Engineer: The target is a dehydratase from Pseudomonadota, possibly just one domain. Its site combines helices, loops and an exposed strand, and our minibinder has 87 residues.

The target sequence: MNEELYEEIQVGFHLPAFQAPPVSRQALAIYCGASGDHNPIHVDIDFAKSAGLDDVIAHGMLVMAYAGRMLTNWMPQSSIKNFDIRFLNMTEIGEKICSNGVVREKFIEANQKFLVVEVLAKGQDGLSKLSGSATLSFP

The starting binder: DDDDEEDLLDYVEELLENLDFDFEYDEDDDSVRMDDDEGKKRRRFNRFVLRYLAGILIVMWEEYGPDDIDALMEFVDAFQEFFDELN

The two are predicted to dock like this:
Amino acid sequence: MNEELYEEIQVGFHLPAFQAPPVSRQALAIYCGASGDHNPIHVDIDFAKSAGLDDVIAHGMLVMAYAGRMLTNWMPQSSIKNFDIRFLNMTEIGEKICSNGVVREKFIEANQKFLVVEVLAKGQDGLSKLSGSATLSFP
Amino acid sequence: DDDDEEDLLDYVEELLENLDFDFEYDEDDDSVRMDDDEGKKRRRFNRFVLRYLAGILIVMWEEYGPDDIDALMEFVDAFQEFFDELN
Repeated sequence: MNEELYEEIQVGFHLPAFQAPPVSRQALAIYCGASGDHNPIHVDIDFAKSAGLDDVIAHGMLVMAYAGRMLTNWMPQSSIKNFDIRFLNMTEIGEKICSNGVVREKFIEANQKFLVVEVLAKGQDGLSKLSGSATLSFP
Repeated sequence: DDDDEEDLLDYVEELLENLDFDFEYDEDDDSVRMDDDEGKKRRRFNRFVLRYLAGILIVMWEEYGPDDIDALMEFVDAFQEFFDELN
């Protein structure tokens, strides 16, 4: 099944995008508990303002999970052999983050098929929140 | 639907049972790297692994889960319990 998909994919192929819902205070509160990342800058507006921000901001790793969900909507988690990103801009409350991927490399190593996907997550205002690459294996 | 909640929990359980990757964080350039390392079994979980998986859980719940905060909190509790058992 995936063998036919791999052979049809060319460099420059765009993965299906993933559009996250607007970042909500409730999602950040739940994430704070689930992740153990209790930094008040994500849930306490008074603290965020004292740090020079207008409002709380999303956790960086939550935004990485948005990009990761784009990948796993396409291929299983187990296919992700490498996933490297750099955080570029903070994600504000209420933002809608869209994750996109573009195939940049296609190679075979030790009889295993691989794709390298350039990954970008952007806010609806056009600002990039993270960028990087992921290496996916195909059977 | 309760069936959707069960399916999501099953997915998370399978993901945690097959967890074979690790994260490295570089404070200097604010970057994160996930590497698949089949040789690293039964290690202590890096905090970034938990943070990433919690994110996946929340995103999938927003996509497929019922609009029910109590059900979400039970799902989060089950996730945390499962994660603690793997440590």

Analyst: All structures and binding changes here are computed predictions, not observations. Each trial is compared with the parent sequence, meaning the best design so far.

Engineer: Is binding worse with glutamate in place of the binder's Arg33 and isoleucine in place of Val76?

Analyst: Yes, it is predicted to be far worse. Position 33 loses contact with target Asp84, plausibly through charge repulsion, while Ile76 still meets target Ala34. The binder shifts and loses a backbone hydrogen bond to target Phe87, though neither swap can be blamed alone.

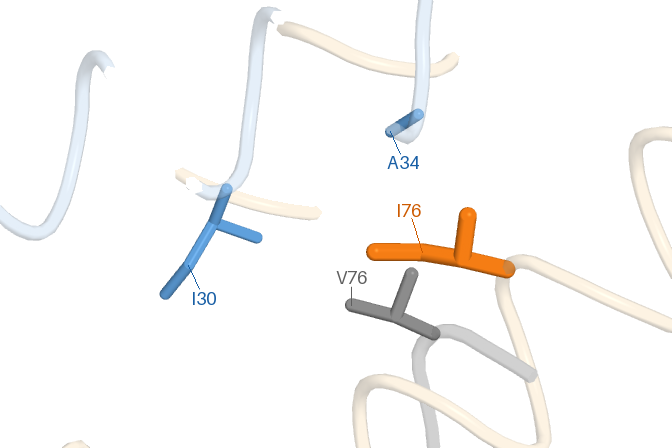
Isoleucine (orange) in place of Val76 (gray), beside target Ile30 and Ala34 (blue). Dashes in these pictures mark polar contacts in a single prediction; the description keeps to bonds found in a majority of the models.

Engineer: Suppose we have phenylalanine in place of both Val32 and Gly55, and valine in place of Phe48. Is it a poorer binder?

Analyst: Yes, a far poorer one in prediction, with no reliable placement. In the parent sequence, Val32 nestles among target Met61, Met64, Ile85 and Phe87, Phe48 meets that same Met61, and Gly55 skims the target's helices. Two new rings may simply not fit.

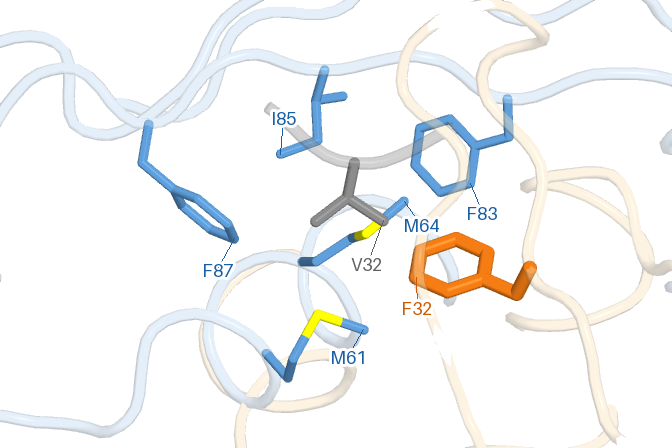
Phenylalanine in place of Val32, overlaid on the parent pose near target Met61, Met64, Ile85 and Phe87.

Engineer: How would you sort tyrosine in place of Phe23: stronger, weaker or no change?

Analyst: Much weaker, as modelled. The ring keeps target Met61 but loses Met64. The added hydroxyl probably suits this greasy patch poorly.

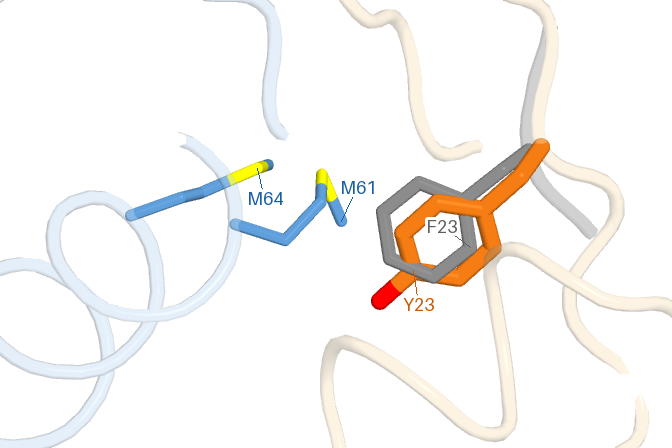
Tyrosine in place of Phe23, beside target Met61 and Met64.

Engineer: Is it favourable to put tyrosine in place of Phe21, phenylalanine in place of Asp30 and leucine in place of Phe79?

Analyst: No, the prediction is unfavourable. The binder shifts, and position 30 trades its backbone bond with target Phe87 for contact with target Ile80 and Phe83. Positions 21 and 79 leave the interface. Disturbed strand pairing may be the cost.

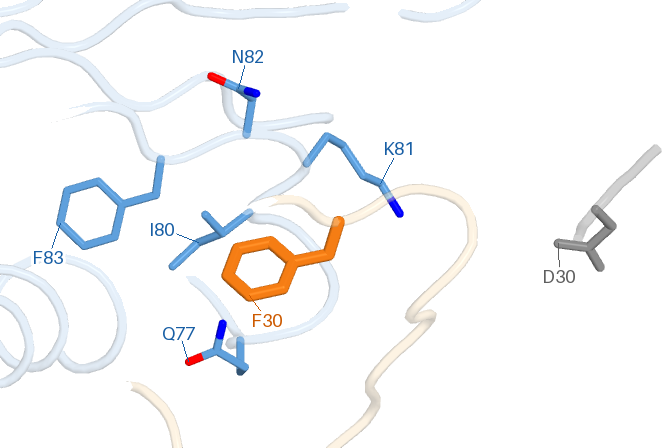
Phenylalanine in place of Asp30, with the parent overlaid on the new pose, near target Ile80 and Phe83.

Engineer: Is binding worse with glycine in place of Asp29, glutamate in place of Lys41 and phenylalanine in place of Tyr52?

Analyst: Yes, computed binding is far worse. Position 29 loses its salt bridge to target Arg86, but Phe52 keeps the same neighbours and position 41 has no lasting contact either way. The contacts don't readily explain so large a drop.

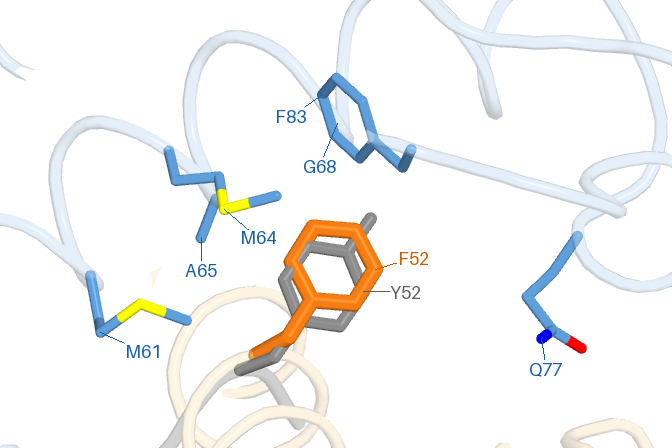
Phenylalanine in place of Tyr52, among target Met61, Met64, Ala65 and Phe83.

Engineer: Suppose we put lysine in place of both Arg33 and Arg47, and arginine in place of Asp36. Would binding suffer?

Analyst: No, it is expected to improve, and all three swaps carry forward. Arg36 gives up a salt bridge with target Lys81 but hydrogen-bonds to the target backbone at Gln77 and Ile80. Its reach may outweigh the nearby like charge, though its effect isn't isolated. Lys33 still touches target Asp84, and position 47 stays off the interface.

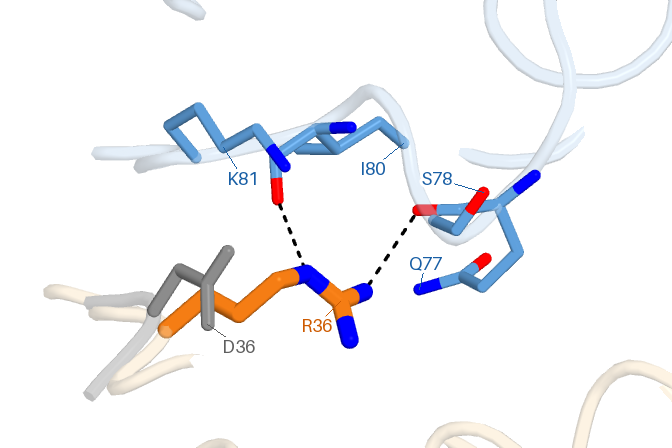
Arginine in place of Asp36, beside target Gln77, Ser78, Ile80 and Lys81.

Engineer: Stronger, weaker or unchanged with leucine in place of both Phe23 and Ile56?

Analyst: Stronger in prediction, so this becomes the parent sequence. Leu56 adds target Gly68 to its contacts with Ala65 and Arg69, perhaps fitting that helix better. Leu23 only grazes target Met61 and Met64, so close packing there seems dispensable.

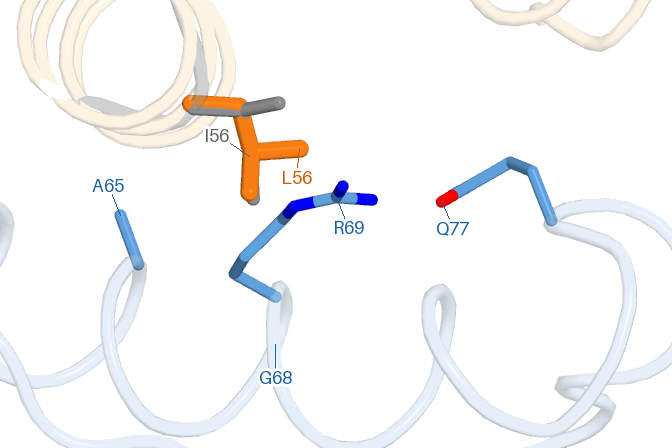
Leucine in place of Ile56, against target Ala65, Gly68 and Arg69.

Engineer: Does it help to have tryptophan in place of Asp29 and valine in place of Leu50?

Analyst: The predicted effect is neutral, so the parent sequence stays. Position 29 keeps its hydrogen bond to target Arg86, which uses the binder's backbone. The shorter Val50 merely brushes target Ser35, where leucine rests more firmly.

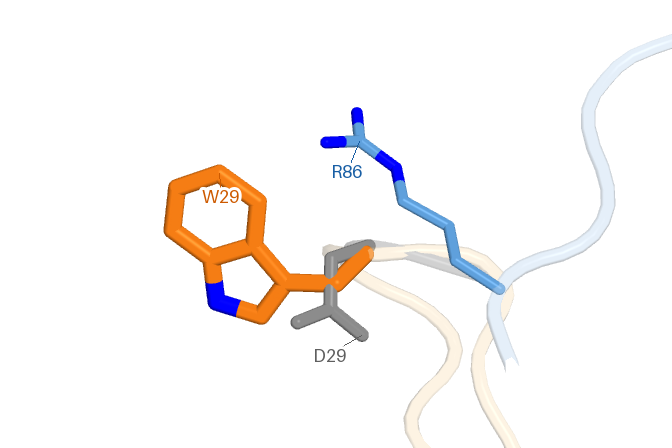
Tryptophan in place of Asp29, beside target Arg86.

Engineer: Is binding worse with isoleucine in place of Phe48 and aspartate in place of Glu62?

Analyst: No, the predictions are comparable, and neither swap is kept. Ile48 preserves the hydrophobic contact with target Met61, while the shorter Asp62 nearly lets go of target Pro21.

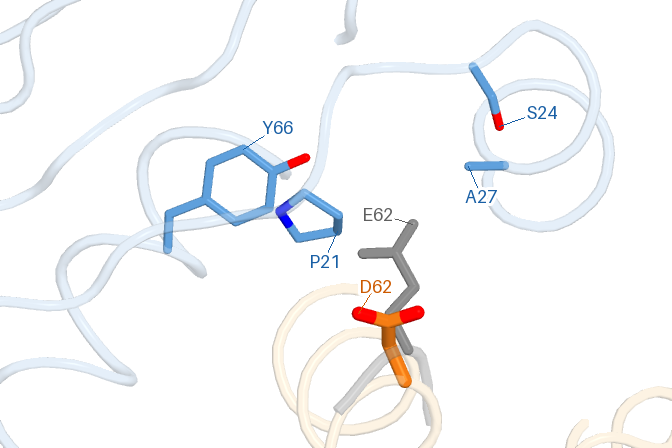
Aspartate in place of Glu62, near target Pro21.

Engineer: Suppose there is leucine in place of Arg51 and isoleucine in place of Leu56. Is that a poorer binder?

Analyst: Yes, poorer as modelled. Leu51 keeps its backbone bond to target Tyr31 but cannot form arginine's salt bridge with target Asp37. Ile56 loses target Gly68 and Arg69. Either loss could matter.

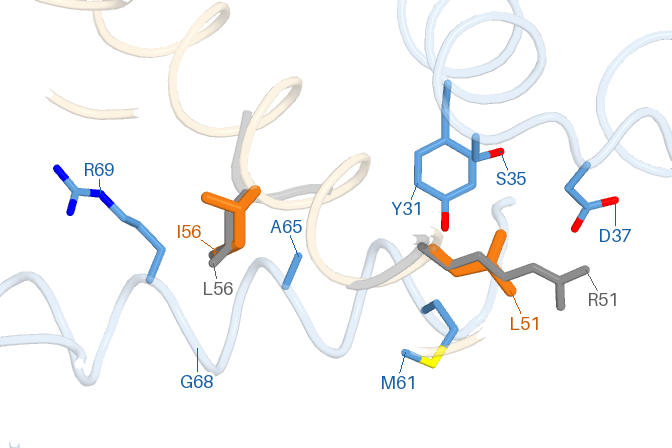
Leucine in place of Arg51 and isoleucine in place of Leu56, near target Tyr31, Asp37, Ala65 and Arg69.

Engineer: Where does isoleucine in place of Phe21 fall: stronger, weaker or no change?

Analyst: No real change is predicted, so Phe21 stays. Its faint contact with target Gln77 disappears, while contacts elsewhere come and go. This position looks peripheral.

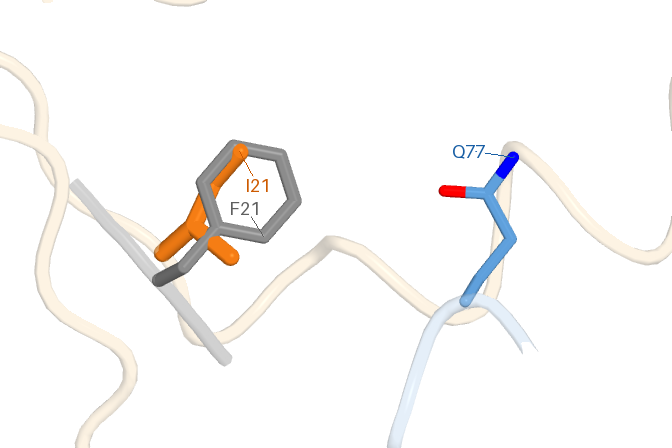
Isoleucine in place of Phe21, near target Gln77.

Engineer: Is tryptophan in place of Arg36, with serine in place of Leu50, favourable?

Analyst: No, it is computed to be unfavourable. Trp36 keeps the backbone pairing with target Lys81 but loses arginine's hydrogen bonds to target Gln77 and Ile80. That suggests those bonds matter, although Ser50 also loses target Ser35.

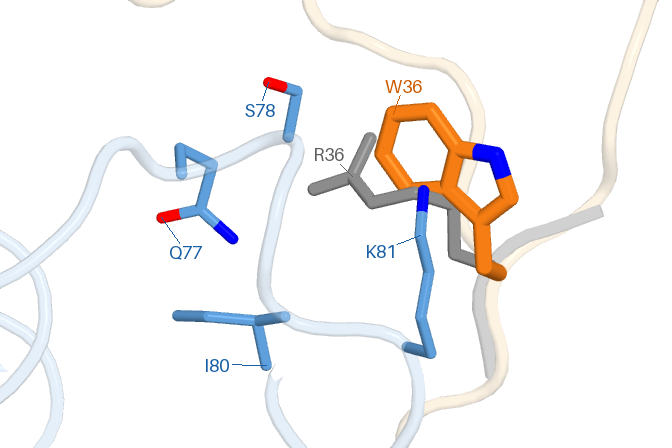
Tryptophan in place of Arg36, beside target Gln77, Ser78, Ile80 and Lys81.

Engineer: Is binding worse with aspartate in place of both Glu38 and Ala54, and valine in place of Met60?

Analyst: Yes, far worse in prediction, with no trustworthy bound arrangement. In the parent sequence, Glu38 forms a salt bridge with target Lys81, Met60 touches target Arg69, and Ala54 sits against target Tyr31, Ala34 and Ser35. Burying a charge at 54 is one plausible cause.

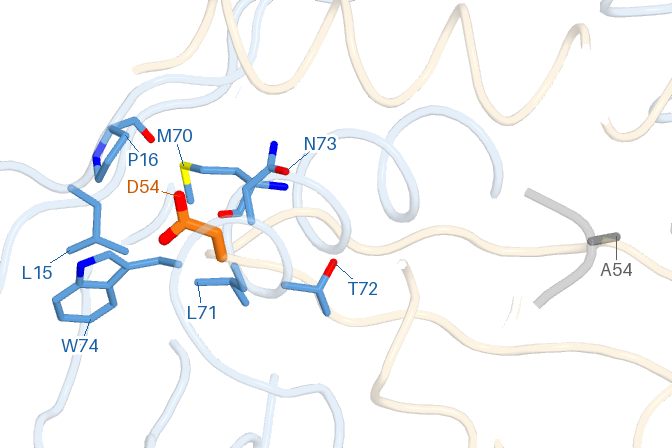
Aspartate in place of Ala54, overlaid on the parent pose, with target Met70, Leu71 and Trp74.

Engineer: Suppose we use asparagine in place of Glu14 and leucine in place of Gln80. Would it bind more poorly?

Analyst: No, it is expected to bind about as well, and the parent sequence stands. Hydrogen bonds to the target backbone at Gln77 and Gly33 vanish, while Leu80 gains contact with target Ala34. That packing may compensate, or the bonds may contribute little.

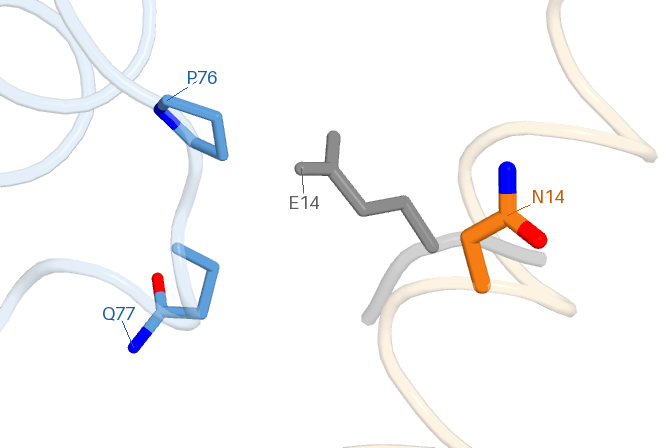
Asparagine in place of Glu14, near target Pro76 and Gln77.

Engineer: Sort asparagine in place of both Asp30 and Arg51, with aspartate in place of Tyr52: stronger, weaker or unchanged?

Analyst: Much weaker by prediction, and its placement is uncertain. The swaps remove the charge that pairs with target Asp37 and the ring covering target Met61, Met64 and Phe83. Aspartate probably suits that nonpolar surface badly, though position 30, paired with target Phe87 in the parent sequence, changes too.

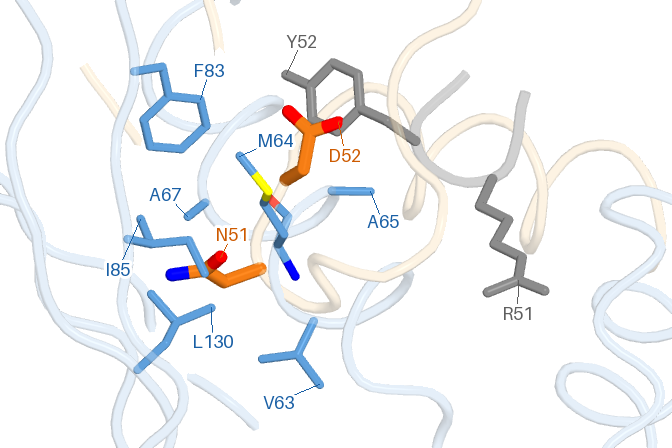
Asparagine in place of Arg51 and aspartate in place of Tyr52, overlaid on the parent pose near target Met64, Ala65 and Phe83.

Engineer: Is leucine in place of Glu63 favourable?

Analyst: Yes, it is predicted to be favourable, and it is kept. Position 63 loses its salt bridge with target Arg69, retains target Phe18 and adds Pro21. Hydrophobic packing against those two rings seems worth more than the charge pair.

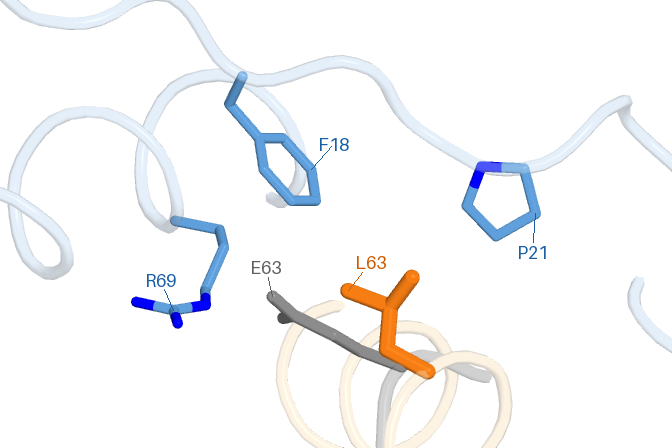
Leucine in place of Glu63, beside target Phe18, Pro21 and Arg69.

Engineer: Which design comes out best overall?

Analyst: The one carrying Leu23, Lys33, Arg36, Lys47, Leu56 and Leu63. Its predicted binding is far better than the starting design's, with a confidently modelled interface.

Its sequence: DDDDEEDLLDYVEELLENLDFDLEYDEDDDSVKMDRDEGKKRRRFNKFVLRYLAGLLIVMWELYGPDDIDALMEFVDAFQEFFDELN

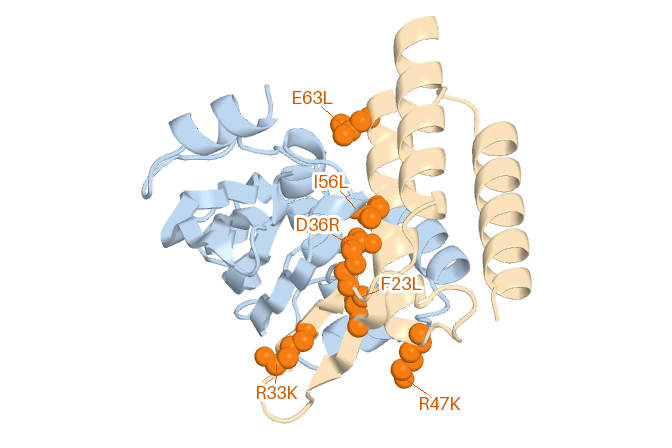
The final complex, with the target pale blue, the binder pale orange and the changed side chains as orange spheres.

Engineer: What does this target want from a binder?

Analyst: The predictions favour a binder strand, positions 30 to 36, paired with the target backbone from Lys81 to Phe87, with compact Val32 and a long hydrogen-bond donor like Arg36. On the binder's second helix, they favour positive Arg51 facing target Asp37, aromatic Tyr52, small residues at 54 and 55, and leucines at 56 and 63. Among the gains, only Leu63 is isolated, so the rest are inferences from combined swaps.

They argue against tyrosine at 23 and, less certainly, bulky rings at 30, 32, 36 and 55 or acids at 33, 52 and 54.